# Reading a minibinder's interface with CheW

An isoleucine on a strand of our target, the chemotaxis protein CheW from Nitrospirota, offers two kinds of hold: a greasy side chain to lean on and a backbone that can form hydrogen bonds. We approach it with a helical minibinder of 84 residues. Nothing here is measured; the structures are predictions, and every verdict on binding is inferred from them.

Target sequence: MNKKNQVVSFRIGNELFGVYIDVVQEIVRVPEITPVPEMPDFVEGVINLRGKIVSTVELGKKLKIDSSGQSRSSRILIVDIERKTVGLLVDAVTEILRVPPESIEPTPDIATAVGAEYIMGVGKLTDKLIILLDLKNILKADEIRKLSSDERADEPMGAPPGGSLAAA

Starting binder: HLTKKELYDIFMVVAKYFEENAEKMSPDELNATYDTLVDLFNTYLSTDDEEHDSAAMYNDITRTFFEMYRLYDSVRKKQAAAAQ

Folding the sequences together gives this model.
């Protein structure tokens, strides 16, 4: 059994997408999103995840896909992108799938529809296609740095040596 | 036909069992129990049940599922290393 084939599948508009399960920390119902000024258009704002502030990206806007707008089915995938925790707003989360490596093809048809630079490949499942995304390529290095700068400067990843270790 | 609440309750029982026993399971038992968690989770996600559809329950089962995945992955890797 190859558990590295597990994919979290989700929908934007009428298209089925997936990311490997390893990059997903959790999935949440959409809470109140606080808009943040001077961020790229695809950044919806920030959410409070149990006291942690997480930037939320409207993935449909980033991929330039018409979505149905926020609804009761909307979800946020909490993911790691380049050691930054980011929320991805999607139209629905559907299921955990196994996508065998041999079923993955780099099909030009899909690249034309959504652009090749952020597609890892296309999984051909029994009755459906799933577009596999490479999250590193979906945000440019500059965009990741902007998200990291706003949040990492205030919240160090580890316990730094020195005087601010005491969260107490 | 189970409600989201019933699926949540069953999932949590299996998840607690998995969390307490995964390190002691055989590879076959580990995989079978994890696959049960995946099936329950997918059934929960696909169940349309407005009456039992709370954000707190949804967030709890999804967080728990990804914790069980990480436990599964950790134990699987330890078992693979021990077999070499």
């Amino acid at each position: 059994m190859n558990k590295k084939n597990q994919v979290v599948s989700f929908r934007i508009g009428n298209e089925l997408f997936g990311v490997y399960i390893d990059v997903v920390q959790e999935i949440v119902r959409v809470p109140e999103i606080t808009p943040v000024p001077e961020m790229p258009d695809f950044v919806e704002g920030v959410i409070n995840l149990r006291g942690k502030i997480v930037s939320t990206v409207e993935l449909g806007k980033k991929l330039k896909i018409d979505s149905s707008g926020q609804s009761r089915s909307s979800r946020i995938l909490i993911v790691d992108i380049e050691r930054k925790t980011v929320g991805l707003l999607v139209d629905a989360v559907t299921e955990i799938l196994r996508v065998p490596p041999e079923s993955i093809e780099p099909t030009p048809d899909i690249a034309t529809a959504v652009g090749a630079e952020y597609i890892m490949g296309v999984g051909k499942l029994t009755d459906k296609l799933i577009i596999l995304l490479d999250l590193k390529n979906i945000l440019k290095a500059d965009e990741i740095r902007k998200l990291s700068s706003d949040e990492r400067a205030d919240e160090p990843m580890g316990a730094p040596p020195g005087g601010s270790l005491a969260a107490a | 036909h189970l409600t989201k609440k019933e699926l949540y309750d069953i999932f949590m029982v299996v998840a607690k069992y998995f969390e307490e026993n995964a390190e002691k399971m055989s590879p076959d038992e580990l995989n079978a129990t994890y696959d049960t968690l995946v099936d329950l989770f997918n059934t929960y996600l696909s169940t349309d049940d407005e009456e039992h559809d709370s954000a707190a329950m949804y967030n709890d089962i999804t967080r728990t599922f990804f914790e069980m995945y990480r436990l599964y992955d950790s134990v699987r890797k330890k078992q693979a290393a021990a077999a070499q």

The isoleucine is target I27. The binder's third helix lies over it and its neighbours, while the second helix meets target Q6, E95 and I96. Each variant is made from, and compared with, the best design so far, initially the starting binder.

## Y69I

Problem: Binder Y69, on the third helix, rests against target I21 and D22 and hydrogen-bonds to D22. Is the Y69I variant predicted to be a weaker or stronger partner?

Solution: Much weaker, it appears, and we keep tyrosine. The variant cannot be placed reliably on the target. Isoleucine has neither the ring nor the hydroxyl, and either loss could be responsible.

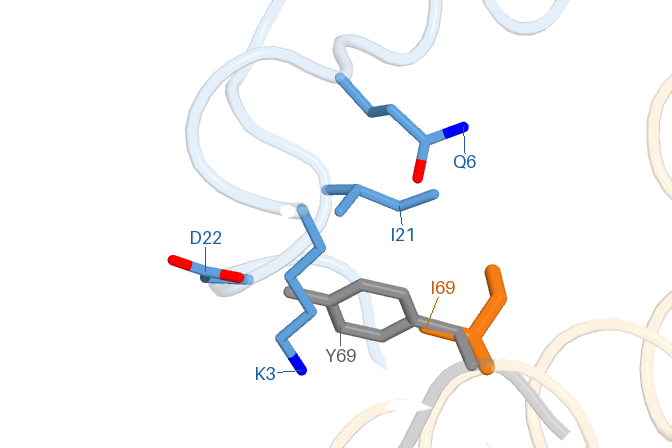
Y69I near target K3, Q6, I21 and D22, with the old side chain gray, the new one orange and target residues blue. Only one of the repeated predictions is pictured each time, with dashes for its possible hydrogen bonds; the discussion ignores those that don't recur across predictions.

## F65Q

Problem: Binder F65, a turn earlier, touches target I21 and I96. Might F65Q be expected to bind more poorly?

Solution: Yes, poorer binding is expected, so F65 stays. Glutamine reaches target I96 but not I21. Binder N42 also stops packing against I96, though binder Y69 picks up target Q6. A polar amide probably bridges two isoleucines less well than a hydrophobic ring does.

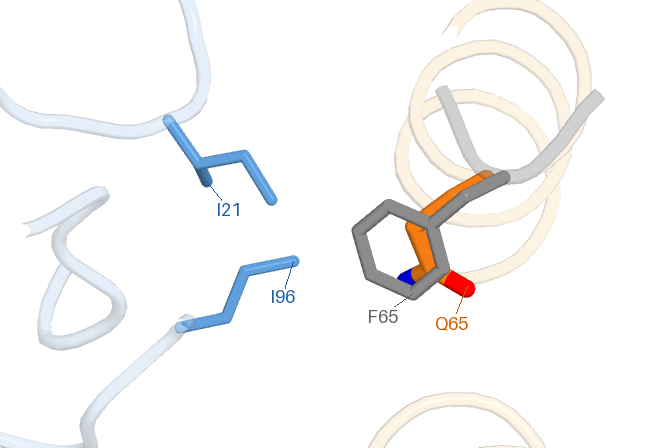
F65Q with target I21 and I96.

## E50D

Problem: Binder E50, in a loop, lies against target R72 and forms a salt bridge with it. Can you tell whether E50D improves or worsens predicted binding?

Solution: Neither; it looks neutral and is not adopted. The shorter aspartate has no lasting contact, while binder Y69 gains one with target Q6. The salt bridge seems dispensable, as exposed ones often are.

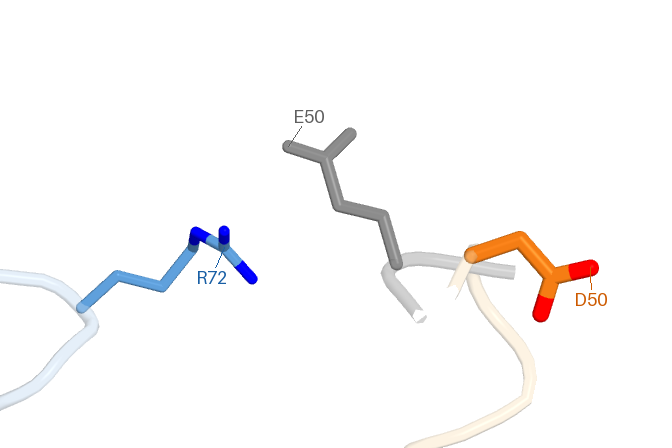
E50D with target R72.

## T3N, N31D, D60E and S74E

Problem: Binder N31, on the second helix, grazes target M1, while binder T3, D60 and S74 have no stable contacts. Could these substitutions cost the binder some of its modelled grip?

Solution: No, the predicted grip tightens, and all four enter the best design so far. Binder D31 now meets target K3, binder D35 forms a salt bridge with that lysine, and binder Y69 touches target Q6. The other new residues stay clear of the target. Extra negative charge near K3 may help, but no single substitution can claim the credit.

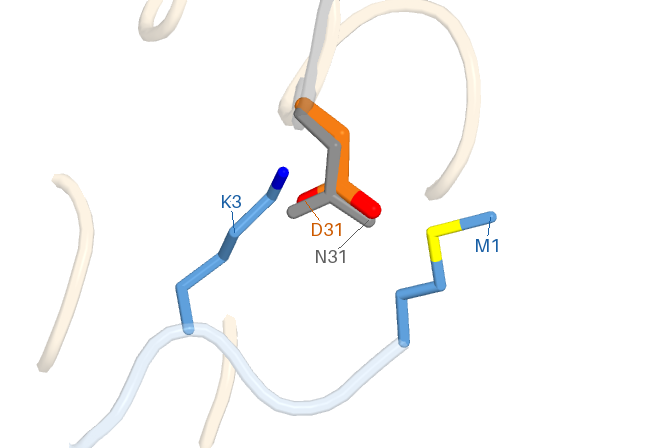
N31D with target M1 and K3.

## R70W

Problem: Binder R70, on the third helix, now only brushes target V24 and Q25. Does R70W make a weaker or stronger partner in the prediction?

Solution: Weaker, it appears, so arginine remains. Tryptophan settles against target D22, and binder D73 is no longer close to that like charge. These contacts do not clearly explain the loss, though a bulky ring may suit this polar edge poorly.

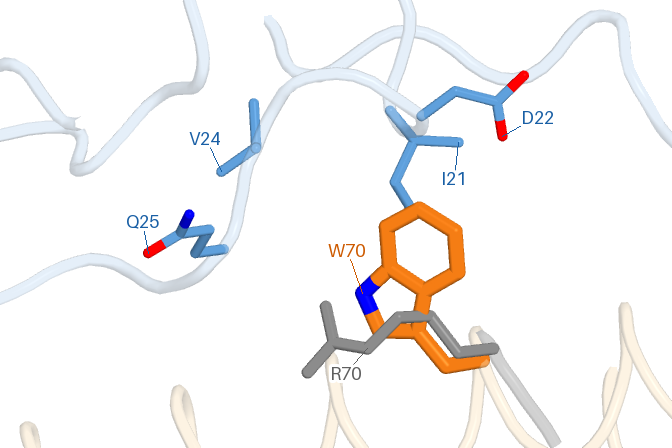
R70W with target I21, D22, V24 and Q25.

## N42G

Problem: Binder N42, on the second helix, sits against target E95 and I96 and hydrogen-bonds to the I96 backbone. Should we expect N42G to bind more poorly?

Solution: Yes, far poorer binding is expected, and N42 stays. Glycine loses these contacts, and binder Y69 leaves target Q6, although binder L45 now touches target T94. The amide probably anchors the helix to the target strand, and flexible glycine may also weaken the helix itself.

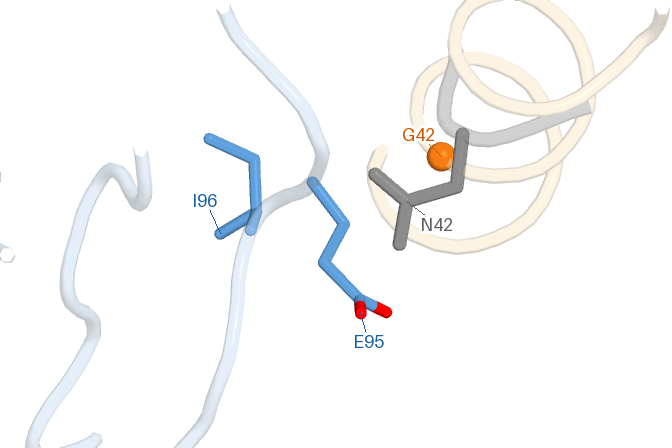
N42G with target E95 and I96.

## E50I

Problem: In the best design so far, binder E50 makes only glancing contact with target R72. Does E50I improve or worsen predicted binding?

Solution: Neither, and we leave E50 in place. Isoleucine finds no regular partner, while binder R70 gains a hydrogen bond to the target Q25 backbone. With aspartate and isoleucine both tolerated, this loop position seems to contribute little.

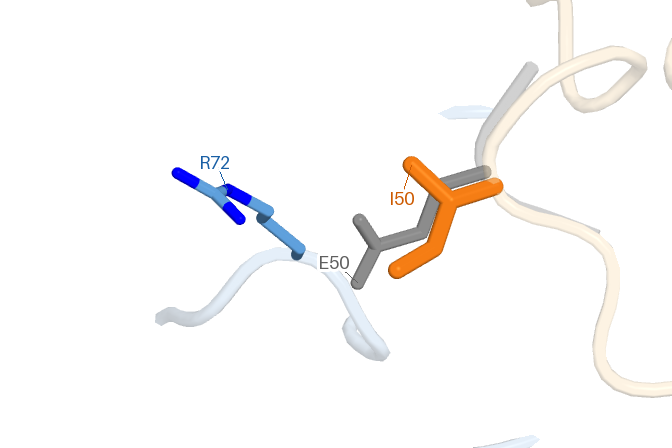
E50I with target R72.

## T62S

Problem: Binder T62, on the third helix, presses on target I27 and hydrogen-bonds to its backbone. Could T62S loosen the modelled grip?

Solution: No, the predicted grip tightens, and S62 joins the best design so far. Serine keeps both interactions, so the contacts do not explain the gain. Perhaps shedding a methyl group lets the hydroxyl sit more comfortably against the strand.

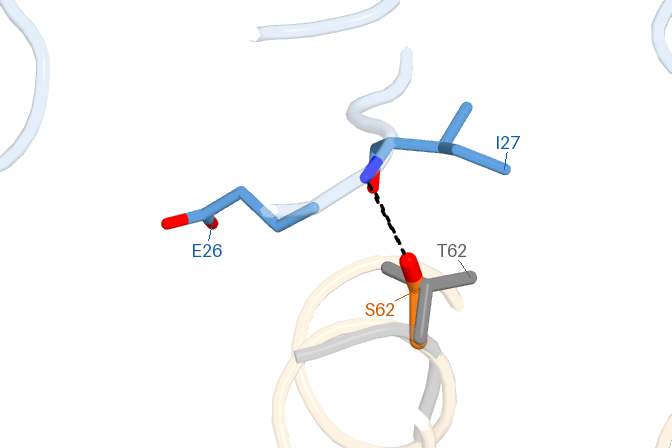
T62S with target E26 and I27.

## R63D

Problem: Binder R63, next along the helix, lies against target E26 and R50, close to the latter's positive charge. Is R63D computed to be a weaker or stronger partner?

Solution: Weaker, it appears, so R63 is retained. Aspartate loses that packing and brings its negative charge near target E26. Elsewhere, the backbone of binder D53 gains a hydrogen bond to target R72. The substitution seems to trade one repulsion for another while giving up a long side chain's reach.

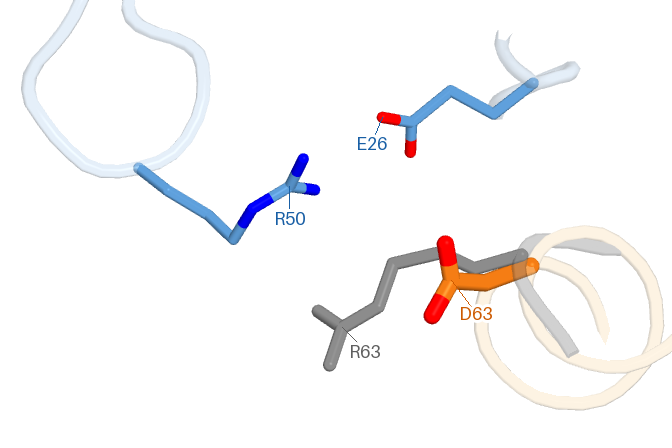
R63D with target E26 and R50.

## F66Y

Problem: Binder F66, on the third helix, nestles among target V8, I21, V24, Q25, E26 and I27. Might F66Y be expected to bind more poorly?

Solution: Yes, much poorer binding is expected, and we keep phenylalanine. Tyrosine touches the same residues, but binder S62 no longer packs against target I27. The added hydroxyl probably crowds a largely hydrophobic pocket, where it gains no hydrogen bond to pay for its burial.

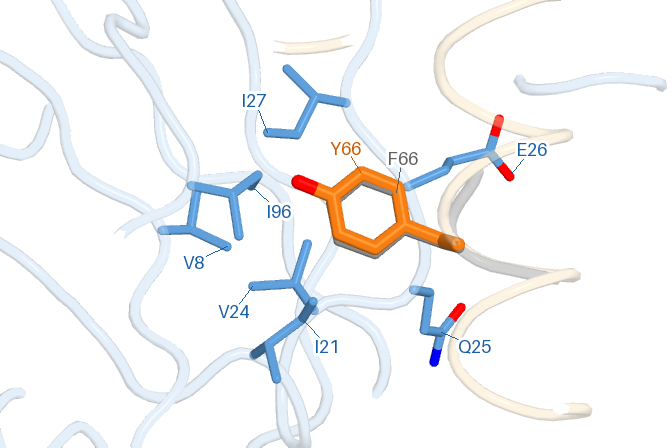
F66Y with target V8, I21, V24, Q25, E26, I27 and I96.

## N42Y, S54D, A55E and F66H

Problem: Binder N42 holds target E95 and I96, and binder F66 fills its pocket. Binder A55 rests on target R29, which binder S54 just skims. Do these substitutions improve or worsen predicted binding?

Solution: They worsen it greatly, and none is kept. No dependable bound arrangement emerges. Replacing the amide at 42 and putting polar histidine at 66 are both plausible causes, given the earlier variants, but we cannot separate the effects.

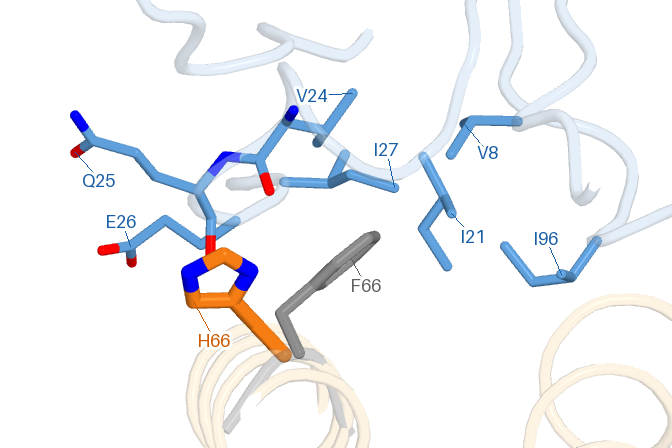
F66H, laid onto the earlier design's pose, with target V8, I21, V24, Q25, E26, I27 and I96.

## Y34F, T47I, A55E and R63K

Problem: Binder Y34, on the second helix, touches and hydrogen-bonds to target Q6. Binder A55 meets target R29, binder R63 meets target E26 and R50, and binder T47 has no regular partner. Could this set cost some modelled grip?

Solution: Yes, the predicted grip loosens, and the set is dropped. Binder F34 loses the hydrogen bond and hardly reaches target Q6, while binder K63 keeps target R50 but not E26. Binder E55 still rests on target R29, and binder I47 stays clear. Either loss of contact could matter, but neither is tested alone.

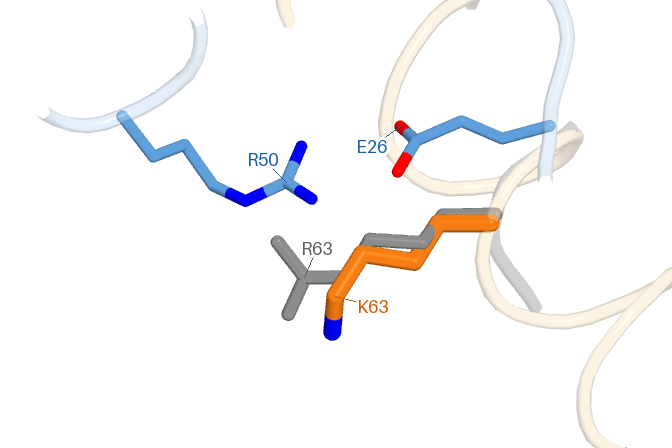
R63K with target E26 and R50.

## R63P

Problem: Binder R63 reaches target E26 and R50 from the middle of its helix. Is R63P predicted to be a weaker or stronger partner?

Solution: Far weaker, it appears, and arginine stays. Proline touches only target E26. Binder N59, a turn away, loses both its contact with target V28 and its hydrogen bond to the target R29 backbone. Proline cannot donate a helical hydrogen bond, so it likely distorts this stretch.

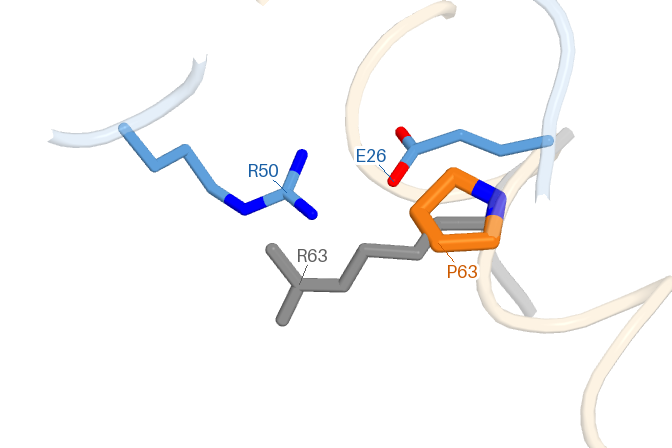
R63P with target E26 and R50.

## D31R, S62T, F66N and Y69I

Problem: Binder D31 lightly touches target K3, binder S62 bonds to target I27, and binder F66 occupies the pocket. Binder Y69 contacts target Q6, I21 and D22. Might this variant be expected to bind more poorly?

Solution: Yes, far poorer binding is expected, and nothing carries forward. The prediction settles on no trustworthy placement. Y69I alone does the same in the starting binder, so it may suffice here, though the other substitutions could add to the damage.

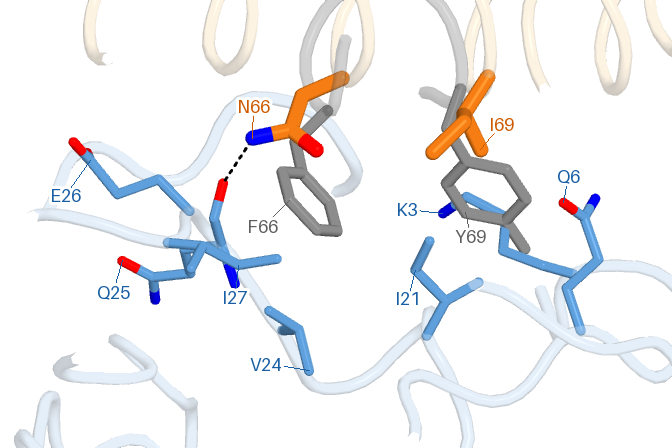
F66N and Y69I with target K3, Q6, I21, V24, Q25, E26 and I27.

## Y17D

Problem: Binder Y17, on the first helix, has no sustained contact with the target. Can you tell whether Y17D improves or worsens predicted binding?

Solution: It improves it, and this variant becomes the best design so far. Aspartate makes no sustained contact either, so the interface offers no explanation. An effect on the binder's own fold or overall charge is possible.

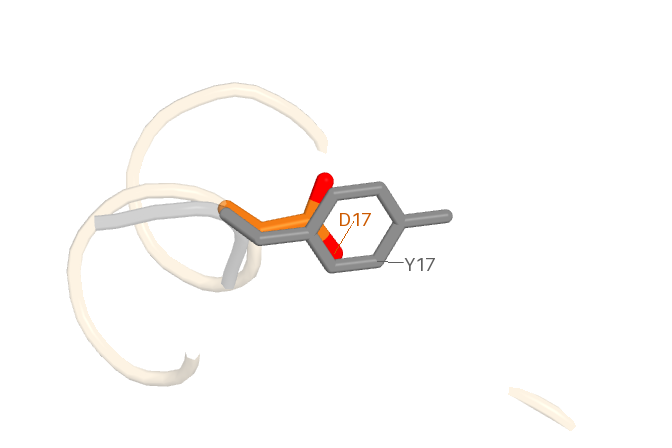
Y17D, with no target residue near enough to be drawn.

## Y69F

Problem: Binder Y69 lies on target I21 and D22, with a hydrogen bond to D22. Could Y69F cost some modelled grip?

Solution: No, the predicted grip stays about as before, and we retain tyrosine. Phenylalanine keeps the packing without the hydrogen bond. Set beside Y69I, this suggests that the ring matters much more than the hydroxyl.

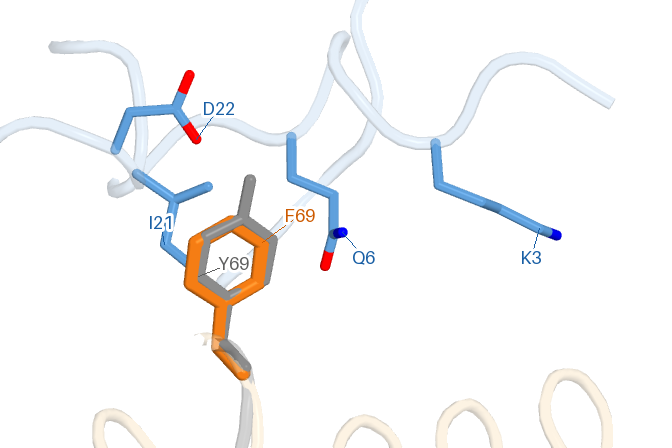
Y69F with target K3, Q6, I21 and D22.

## What CheW wants from a binder

The best design overall carries T3N, Y17D, N31D, D60E, T62S and S74E. It is predicted to bind far better than the starting binder, with a confidently modelled interface.

Final binder: HLNKKELYDIFMVVAKDFEENAEKMSPDELDATYDTLVDLFNTYLSTDDEEHDSAAMYNEISRTFFEMYRLYDEVRKKQAAAAQ

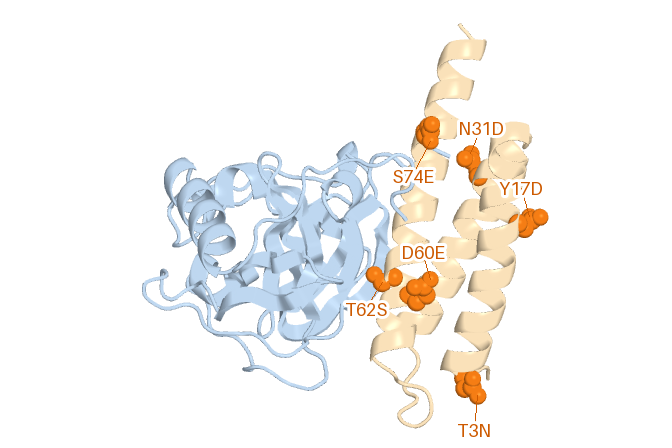
The final complex, with the target pale blue, the binder pale orange and side chains that differ from the start as orange spheres.

The predictions favor an aromatic core on the binder's third helix: phenylalanine at 66 in the pocket lined by target V8, I21, V24 and I27, phenylalanine at 65 across target I21 and I96, and tyrosine or phenylalanine at 69 over target I21 and D22.

Around that core, they favor small polar side chains that bond to the target's backbone, with binder S62 at target I27 and binder N42 at target I96. Binder N59 makes a similar bond to target R29, though it is never varied. Arginine is the preferred residue tried at binder 63, despite nearby target R50. Acidic residues near target K3 and the hydroxyl of binder Y34 may help, but the evidence comes only from combined substitutions. Binder position 50 appears tolerant.

The predictions argue against an added hydroxyl at binder 66, glutamine at 65, isoleucine at 69, glycine at 42, tryptophan at 70, and aspartate or proline at 63.